A protein surface that offers both an open strand edge and a scatter of charged side chains poses two chemical problems at once. The strand edge asks for a partner whose backbone can complete its hydrogen bonds, and the charges ask for partners that repay the cost of giving up water. Phosphoribosylglycinamide formyltransferase from bacteria, an enzyme of purine biosynthesis, presents such a site, and the binder considered here is a minibinder of 65 residues. Everything below, structures and outcomes alike, was computed; no binding was measured.

Target sequence: MEAILRQIAAGCLSARAVVVLSDNPDAPGLEKAREYGVPALALPPEEYPSRLDHEAAMAQVLRERGAELVCLAGYLRLLKGPLLEAFPGRILNVHPSLLPAFPGLRAQRQALAHGVKVAGATVHFVDAGMDSGPIVLQAPVPVLEDDDEERLAARILAEEHRLYPLAIQLYAEGRLRLEGRRGRNL

Starting binder: QKPPGDSPDGRARIAIAIRDPVYAGYRLHKMYRRGALTDPDDIAELRALEAEFADDPRFLALLAR

Predicted structure:
Amino acid sequence: MEAILRQIAAGCLSARAVVVLSDNPDAPGLEKAREYGVPALALPPEEYPSRLDHEAAMAQVLRERGAELVCLAGYLRLLKGPLLEAFPGRILNVHPSLLPAFPGLRAQRQALAHGVKVAGATVHFVDAGMDSGPIVLQAPVPVLEDDDEERLAARILAEEHRLYPLAIQLYAEGRLRLEGRRGRNL
Amino acid sequence: QKPPGDSPDGRARIAIAIRDPVYAGYRLHKMYRRGALTDPDDIAELRALEAEFADDPRFLALLAR
Repeated sequence: MEAILRQIAAGCLSARAVVVLSDNPDAPGLEKAREYGVPALALPPEEYPSRLDHEAAMAQVLRERGAELVCLAGYLRLLKGPLLEAFPGRILNVHPSLLPAFPGLRAQRQALAHGVKVAGATVHFVDAGMDSGPIVLQAPVPVLEDDDEERLAARILAEEHRLYPLAIQLYAEGRLRLEGRRGRNL
Repeated sequence: QKPPGDSPDGRARIAIAIRDPVYAGYRLHKMYRRGALTDPDDIAELRALEAEFADDPRFLALLAR
């Protein structure tokens, strides 16, 4: 999140952040967003009768704020539909692996346990599947022989911080297309 | 897909949505203990998050509240 806001503030990204949402009212990211002058709201799921109602409330807030593109961070949960319906082809996520390898929780731990020599980060469109939408950008990251989960995660995170703003810039320039299962960079 | 540069200042209007999975597990756990968690998908997610964060110091500290 902060890497995106920093690039906007520096004038390096053709985007305006209209809102930051979190499920956690005490999330440090909300306060950080306010420091950048971005509206920050908590939508705790327990205040809603269902996950469907929570997603619908998210979609409503995003529409009221005039959002065009939704950038997910830390989402490891399948979307139930309302957010997907409100923002078709306009939801991005970043995942700390070279998808389709190592979907789900602790992708860095999965990579280490499998013994791969190359890991990476992926930015992708979100569909109804977990970590399965069309790929926008990927970057490889070496796995070093002395890596633990923390060291690998930090190296991957540096690439996530570079890739996510690049994907947003491609969107802002009208250079992202969905052609079936392919995310095309034009 | 709409051209993203239609805003008055020519910049794409973006939103950022953050989920904290450690905190999410804590809230699902709390809802389950109160009998308010009935969606089978939410119960399955709670079980997965509990297993993943069983030794996580932040998760354990939240549960102790």

In the starting model, the binder's strand, roughly residues 12 to 19, ran between two target strands, bonding to residues 14 to 23 on one side and 68 to 73 on the other. Two binder helices lay over a more polar region containing the target's Glu46, Arg51, Arg77, Lys80 and Arg106. This was the first baseline; each design below changed the baseline of its moment, which was replaced only when a design was predicted to be better.

The first design was P4S + D41S. Pro4, in a binder loop, lay against the target's Tyr171 and Ala172. Asp41, at the start of the second helix, formed a salt bridge with Lys80, while its backbone bonded to Arg77. Once both swaps were in the sequence, predicted affinity was about unchanged, and the baseline stood. Ser4 only grazed Ala172, but Ser41 kept a hydrogen bond to Lys80, which may have partly replaced the lost charge pair.

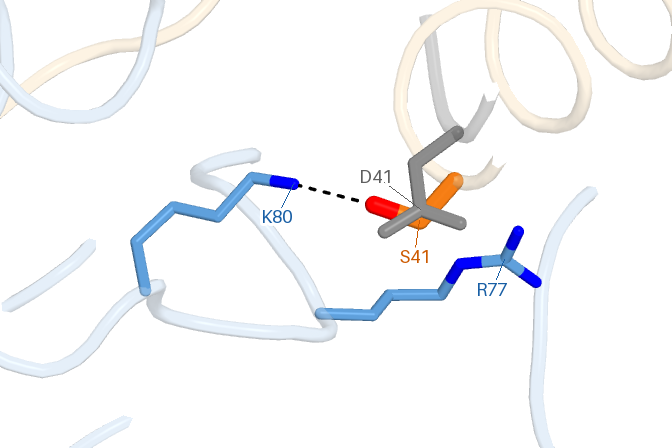
Close-up of D41S, with the old side chain in gray, the new one in orange and the target's Arg77 and Lys80 in blue. These views use one predicted model apiece and draw its polar contacts as dashes; the discussion ignores those that don't recur across predictions.

The next design, A15E + R19H, altered two strand positions. Ala15 joined the target's Leu69 and Cys71 through backbone hydrogen bonds. Arg19 bonded likewise to Ala73, and its side chain lay against Asp23, Tyr75 and Arg77. The pair was predicted to make the binder bind the target worse, and it was set aside. The model did not place either new residue reliably, so the contacts cannot explain the loss. A large, charged glutamate in place of a small alanine is one plausible cause, but the histidine was never tested apart from it.

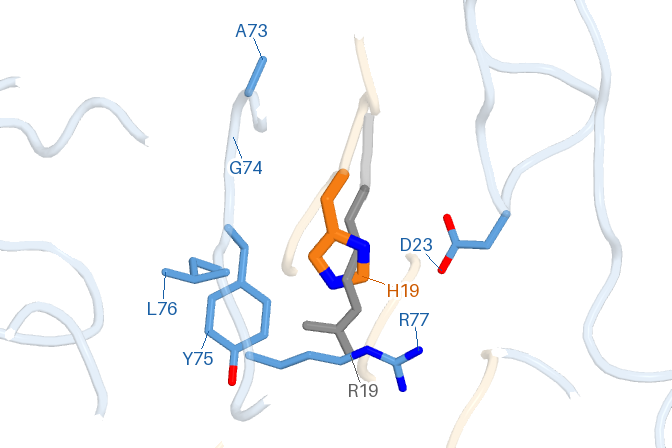
Close-up of R19H, with the target's Asp23, Ala73, Gly74, Tyr75, Leu76 and Arg77.

A12P came at the start of the strand, where Ala12 made backbone hydrogen bonds with the target's Ser14 and Arg16 and touched Tyr171 and Ala172. When the swap was applied, binding was predicted to persist about unchanged, so the baseline remained. Pro12 kept the bond with Arg16 and both side-chain contacts but lost the bond with Ser14. Proline has no backbone N–H to offer, and the surviving contacts probably softened that loss.

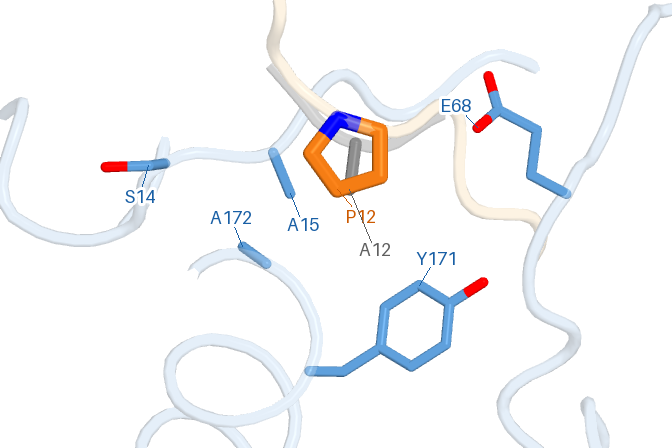
Close-up of A12P, with the target's Ser14, Ala15, Glu68, Tyr171 and Ala172.

In I16Y, the swap fell mid-strand. Ile16 rested on the target's Met1, Ile4 and Leu5, and its backbone paired with Val19 and Leu21. With Tyr16 in the sequence, predicted affinity was about the same, and the swap was not carried forward. The backbone pairing held. The side chain gave up Leu5 but reached Val20, Cys71, Ala73 and Tyr164, so the larger aromatic ring seems to have traded one set of largely nonpolar contacts for another.

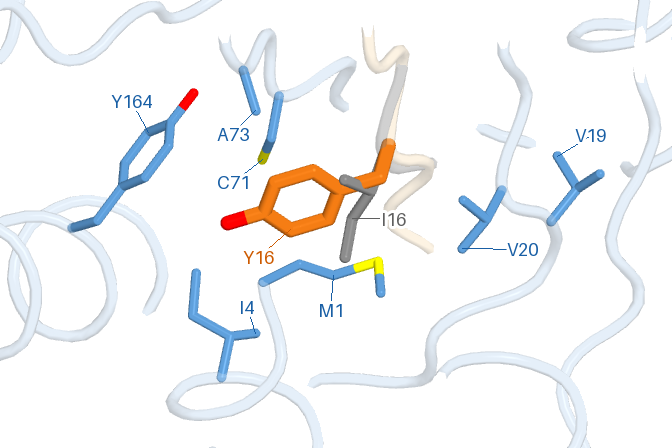
Close-up of I16Y, with the target's Met1, Ile4, Val19, Val20, Cys71, Ala73 and Tyr164.

Q1N + D41E paired the first residue with the helix position seen earlier. Gln1 made only slight contact with the target's Gly89, Tyr171 and Leu176; Asp41 again bridged to Lys80, with its backbone bonded to Arg77. The prediction was that this design would bind the target no differently to any clear degree, and the baseline stayed. Asn1 made equally light contact, now around Gly174 to Leu178. Glu41 lost the backbone bond but kept the salt bridge, as expected when one acid replaces another.

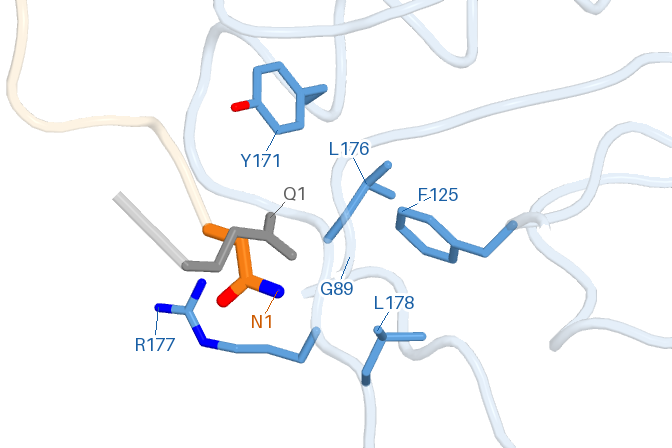
Close-up of Q1N, with the target's Gly89, Phe125, Tyr171, Leu176, Arg177 and Leu178.

R11L + I18L joined a loop swap to one near the strand's end. Arg11 lay along the target's Ser14 and Ala15. Ile18 covered Met1 and Val20, with backbone bonds to Leu21 and Asp23. When the two were applied, the hold on the target was predicted to stay about as it was, and neither was kept. Leu11 added contact with Arg16, and Leu18 added Ser22 and Gly29. Leucine and isoleucine are close in size and polarity, which may explain why so little changed at position 18.

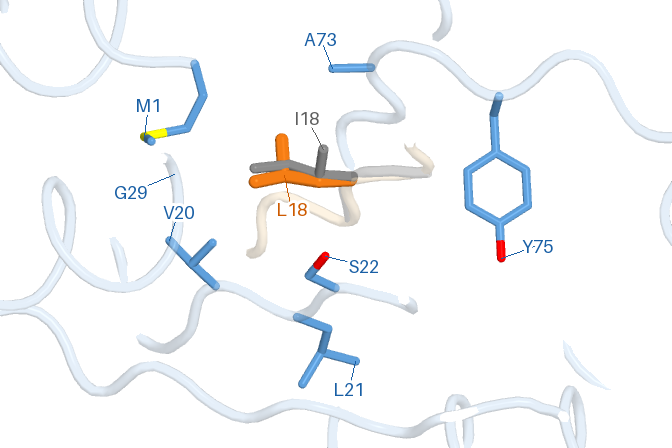
Close-up of I18L, with the target's Met1, Val20, Leu21, Ser22, Gly29, Ala73 and Tyr75.

A17T + D42S came next. Ala17, in the strand, met the target through backbone bonds with Cys71 and Ala73. Asp42, in the second helix, formed salt bridges with Arg51 and Arg77. Once both swaps were in the sequence, predicted affinity was higher, and the design became the new baseline, carrying Thr17 and Ser42. Thr17 kept the backbone bonds and added contact with Met58 and Leu72, while Ser42 merely brushed Arg51. The threonine's extra bulk may have helped, but the pair does not show how the gain was divided.

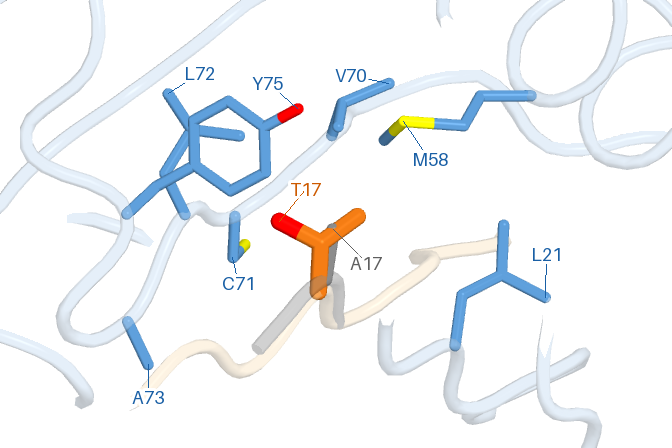
Close-up of A17T, with the target's Leu21, Met58, Val70, Cys71, Leu72, Ala73 and Tyr75.

I16K returned to the middle of the strand, where Ile16 still covered the target's Met1, Ile4 and Leu5. The swap was predicted to make the binder bind the target worse, and the baseline held. The backbone bonds with Val19 and Leu21 survived, but the lysine side chain kept only Met1. A positive charge is poor company for Ile4 and Leu5, a likely reason for the loss.

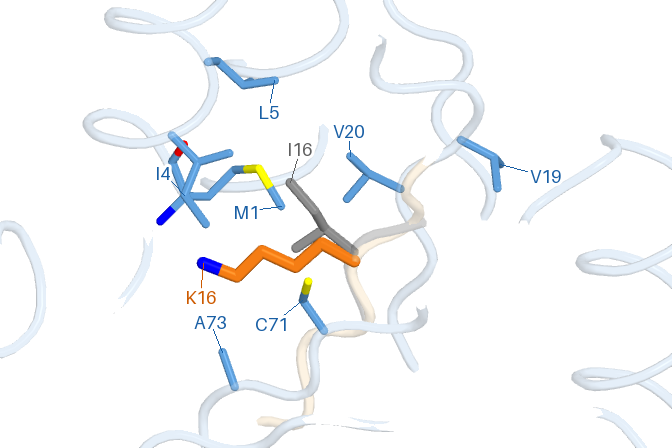
Close-up of I16K, with the target's Met1, Ile4, Leu5, Val19, Val20, Cys71 and Ala73.

F53D lay near the end of the second helix, where Phe53 rested on the target's Arg106. When the swap was applied, binding was predicted to weaken severely, and Phe53 was retained. Asp53 had no lasting contact with the target, and neighboring links to Arg106 and Arg109 disappeared as well. Losing the aromatic bulk probably mattered, but these contacts look too few to account for so large a fall.

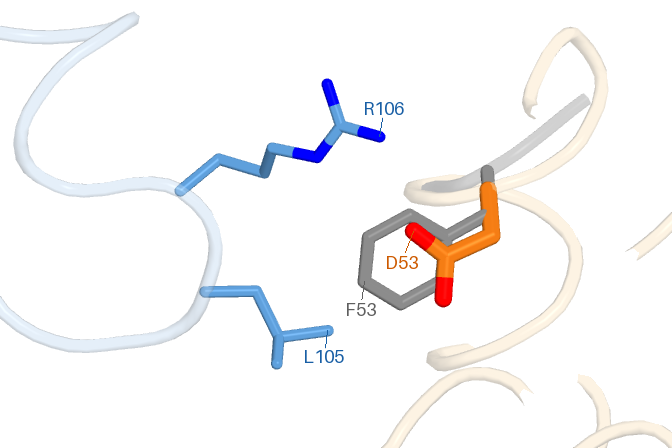
Close-up of F53D, with the target's Leu105 and Arg106.

A12S revisited the start of the strand and Ala12's contacts with the target's Ser14, Arg16, Tyr171 and Ala172. With Ser12 in the sequence, predicted affinity was about unchanged, and alanine stayed in the baseline. Both backbone bonds remained, as did contact with Ala172, though Tyr171 was lost. Serine is nearly as small as alanine, which fits the modest effect.

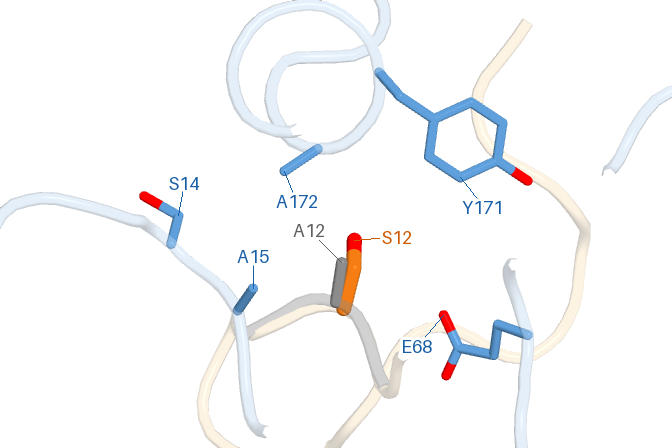
Close-up of A12S, with the target's Ser14, Ala15, Glu68, Tyr171 and Ala172.

R11M + I18H changed the same two positions as an earlier pair. Arg11 touched the target's Ser14 and Ala15; Ile18 now covered Met1, Val20, Ser22 and Gly29, with backbone bonds to Leu21 and Ser22. The prediction was that this design would bind the target worse, and it was not adopted. Met11 kept its predecessor's contacts, whereas the side chain of His18 touched only Ala73. The more polar histidine is therefore the likelier culprit, though the two swaps were not separated.

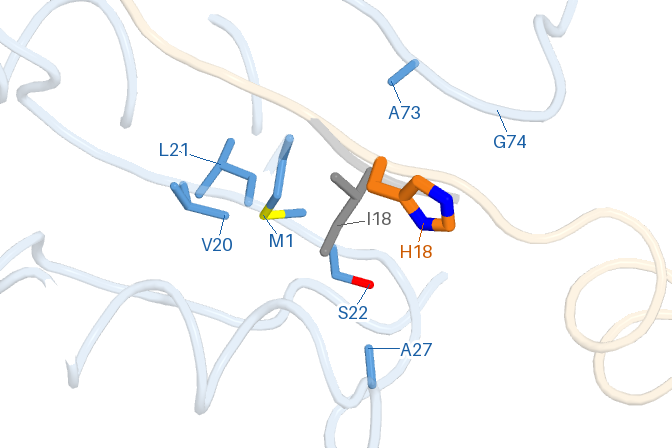
Close-up of I18H, with the target's Met1, Val20, Leu21, Ser22, Ala27, Ala73 and Gly74.

R19Y changed the last strand residue. Arg19 formed a salt bridge with the target's Asp23, lay against Tyr75 and Arg77, and bonded to Ala73 through its backbone, despite the like charge of Arg77 nearby. When tyrosine took its place, the hold on the target was predicted to weaken, and arginine stayed. Tyr19 kept the neighbors and the backbone bond and added Gly74, but it could not form the salt bridge, which may be what cost it.

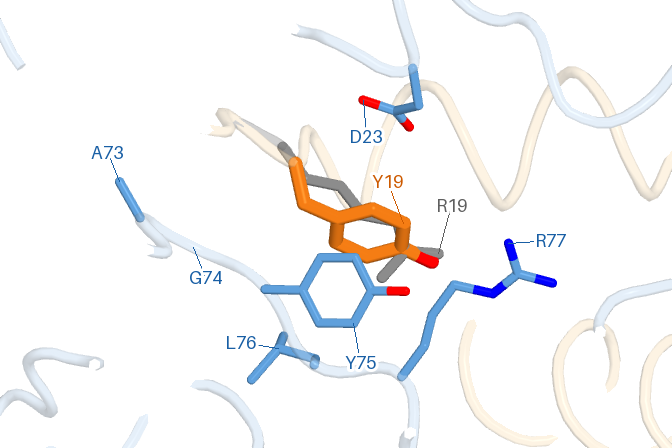
Close-up of R19Y, with the target's Asp23, Ala73, Gly74, Tyr75, Leu76 and Arg77.

T17L tested a larger side chain where Thr17 touched the target's Met58 and Leu72 and bonded to Cys71 and Ala73 through its backbone. With Leu17 in the sequence, predicted affinity was lower, and threonine remained. Leucine kept the backbone bonds and gained Leu21, Leu62 and Val70, yet contacts elsewhere fell away, including Asp41's salt bridge with Lys80. Its greater bulk may have fitted only at the expense of the helices.

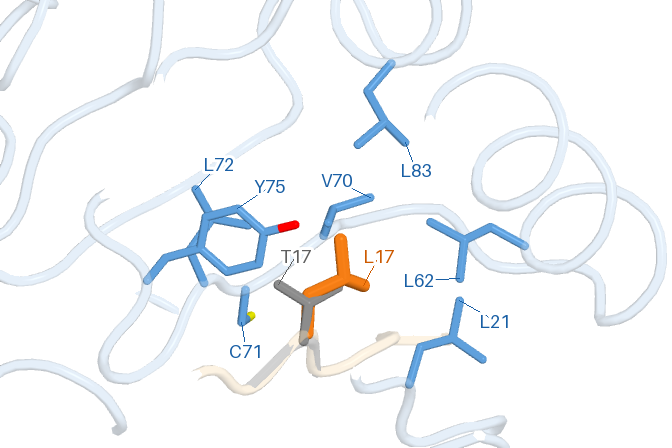
Close-up of T17L, with the target's Leu21, Leu62, Val70, Cys71, Leu72, Tyr75 and Leu83.

I14A + D39N combined a strand swap with one in the loop between the helices. Ile14 lay over the target's Ala15, Ala17, Leu69 and Ile168, its backbone bonded to Arg16 and Val18; Asp39 touched Ser50. The pair was predicted to make the binder bind the target worse, and the baseline was unchanged. Ala14 kept the backbone bonds but none of the side-chain contacts, and Asn39 just reached Pro49. The loss of nonpolar bulk at position 14 is the likelier reason, though not an isolated one.

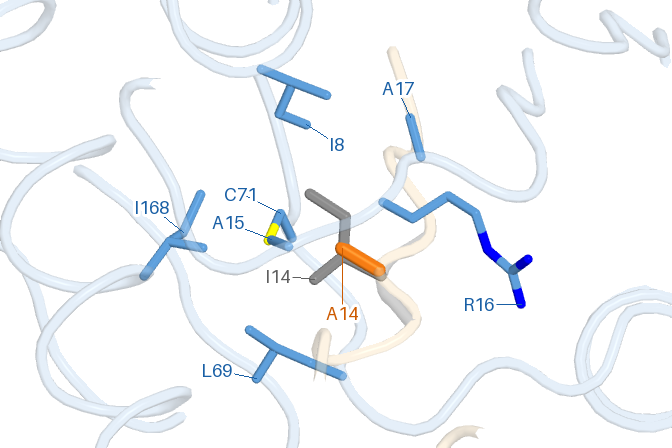
Close-up of I14A, with the target's Ile8, Ala15, Arg16, Ala17, Leu69, Cys71 and Ile168.

R27S fell in the first helix, where Arg27 formed a salt bridge with the target's Glu46 and touched Pro25. When the swap was applied, binding was predicted to strengthen greatly, and Ser27 entered the baseline. It made a hydrogen bond to Glu46 and touched Pro45, while the binder's Tyr23 gained its own hydrogen bond to Glu46. The smaller side chain may have made room for Tyr23, though the contacts do not fully explain so large a gain.

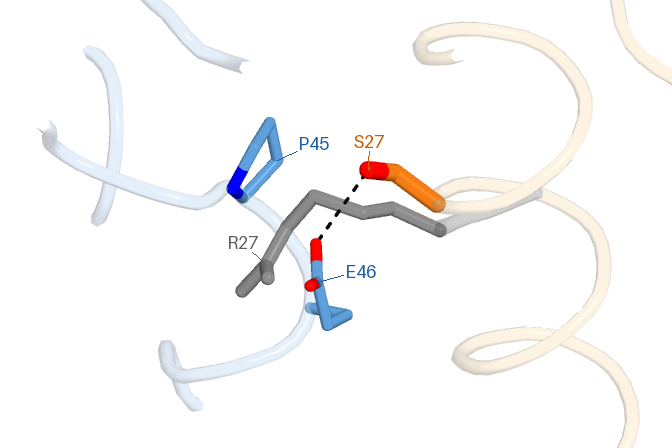
Close-up of R27S, with the old binder laid onto the new pose and the target's Pro45 and Glu46.

S42D restored the acid in the second helix, where Ser42 now had hydrogen bonds to the target's Arg51 and Lys80. With Asp42 in the sequence, predicted affinity was about the same, so serine stayed. Asp42 formed salt bridges with Arg51, Arg77 and Lys80, and the binder's Glu45 gained one with Arg77. The cost of stripping water from these charges may have offset the added attraction.

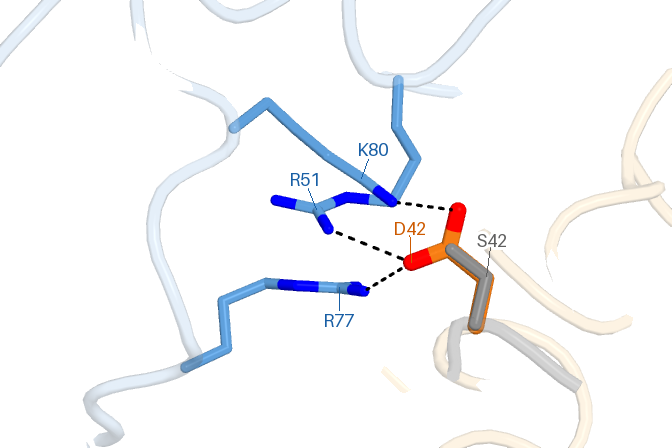
Close-up of S42D, with the target's Arg51, Arg77 and Lys80.

The best design overall was thus the start with A17T, D42S and R27S, predicted to bind far better than the starting binder.

Final binder: QKPPGDSPDGRARIAITIRDPVYAGYSLHKMYRRGALTDPDSIAELRALEAEFADDPRFLALLAR

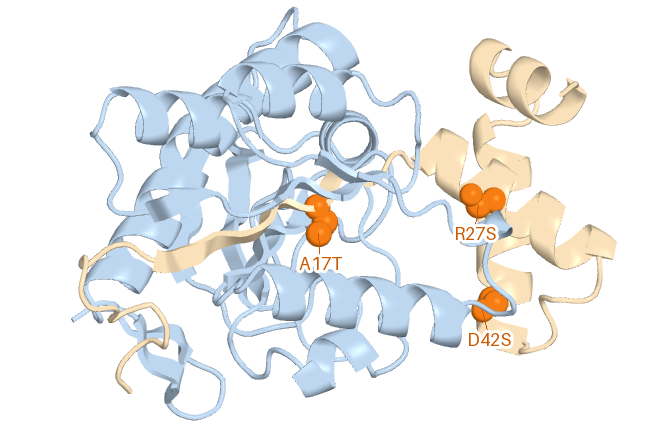
The whole final complex, with the target in pale blue, the binder in pale orange and the side chains that differ from the start as orange spheres.

What this target wants, as far as the predictions go, is first a strand that pairs with both of its neighbors. Along that strand, they favor nonpolar side chains at position 16, where isoleucine and tyrosine served about equally and lysine did not, and at position 18, where leucine was tolerated and histidine came with a loss. Isoleucine at 14 also looks worth keeping, though its replacement was tested only alongside another swap. Position 17 appears to suit a mid-sized threonine better than leucine; its advantage over alanine is less certain, because that swap came paired. Position 12 accepted small residues and even proline.

At the strand's end, the predictions favor arginine at 19, close to the target's Asp23. On the helices, they favor a small serine at 27 beside Glu46 and an aromatic phenylalanine at 53 near Arg106. Facing Arg51, Arg77 and Lys80, positions 41 and 42 seem forgiving: acids and serine fared similarly where the comparison was clear. The things to avoid are charge against the nonpolar patch around Ile4 and Leu5, an acid at position 53, and the assumption that more contacts or more salt bridges must raise the predicted affinity.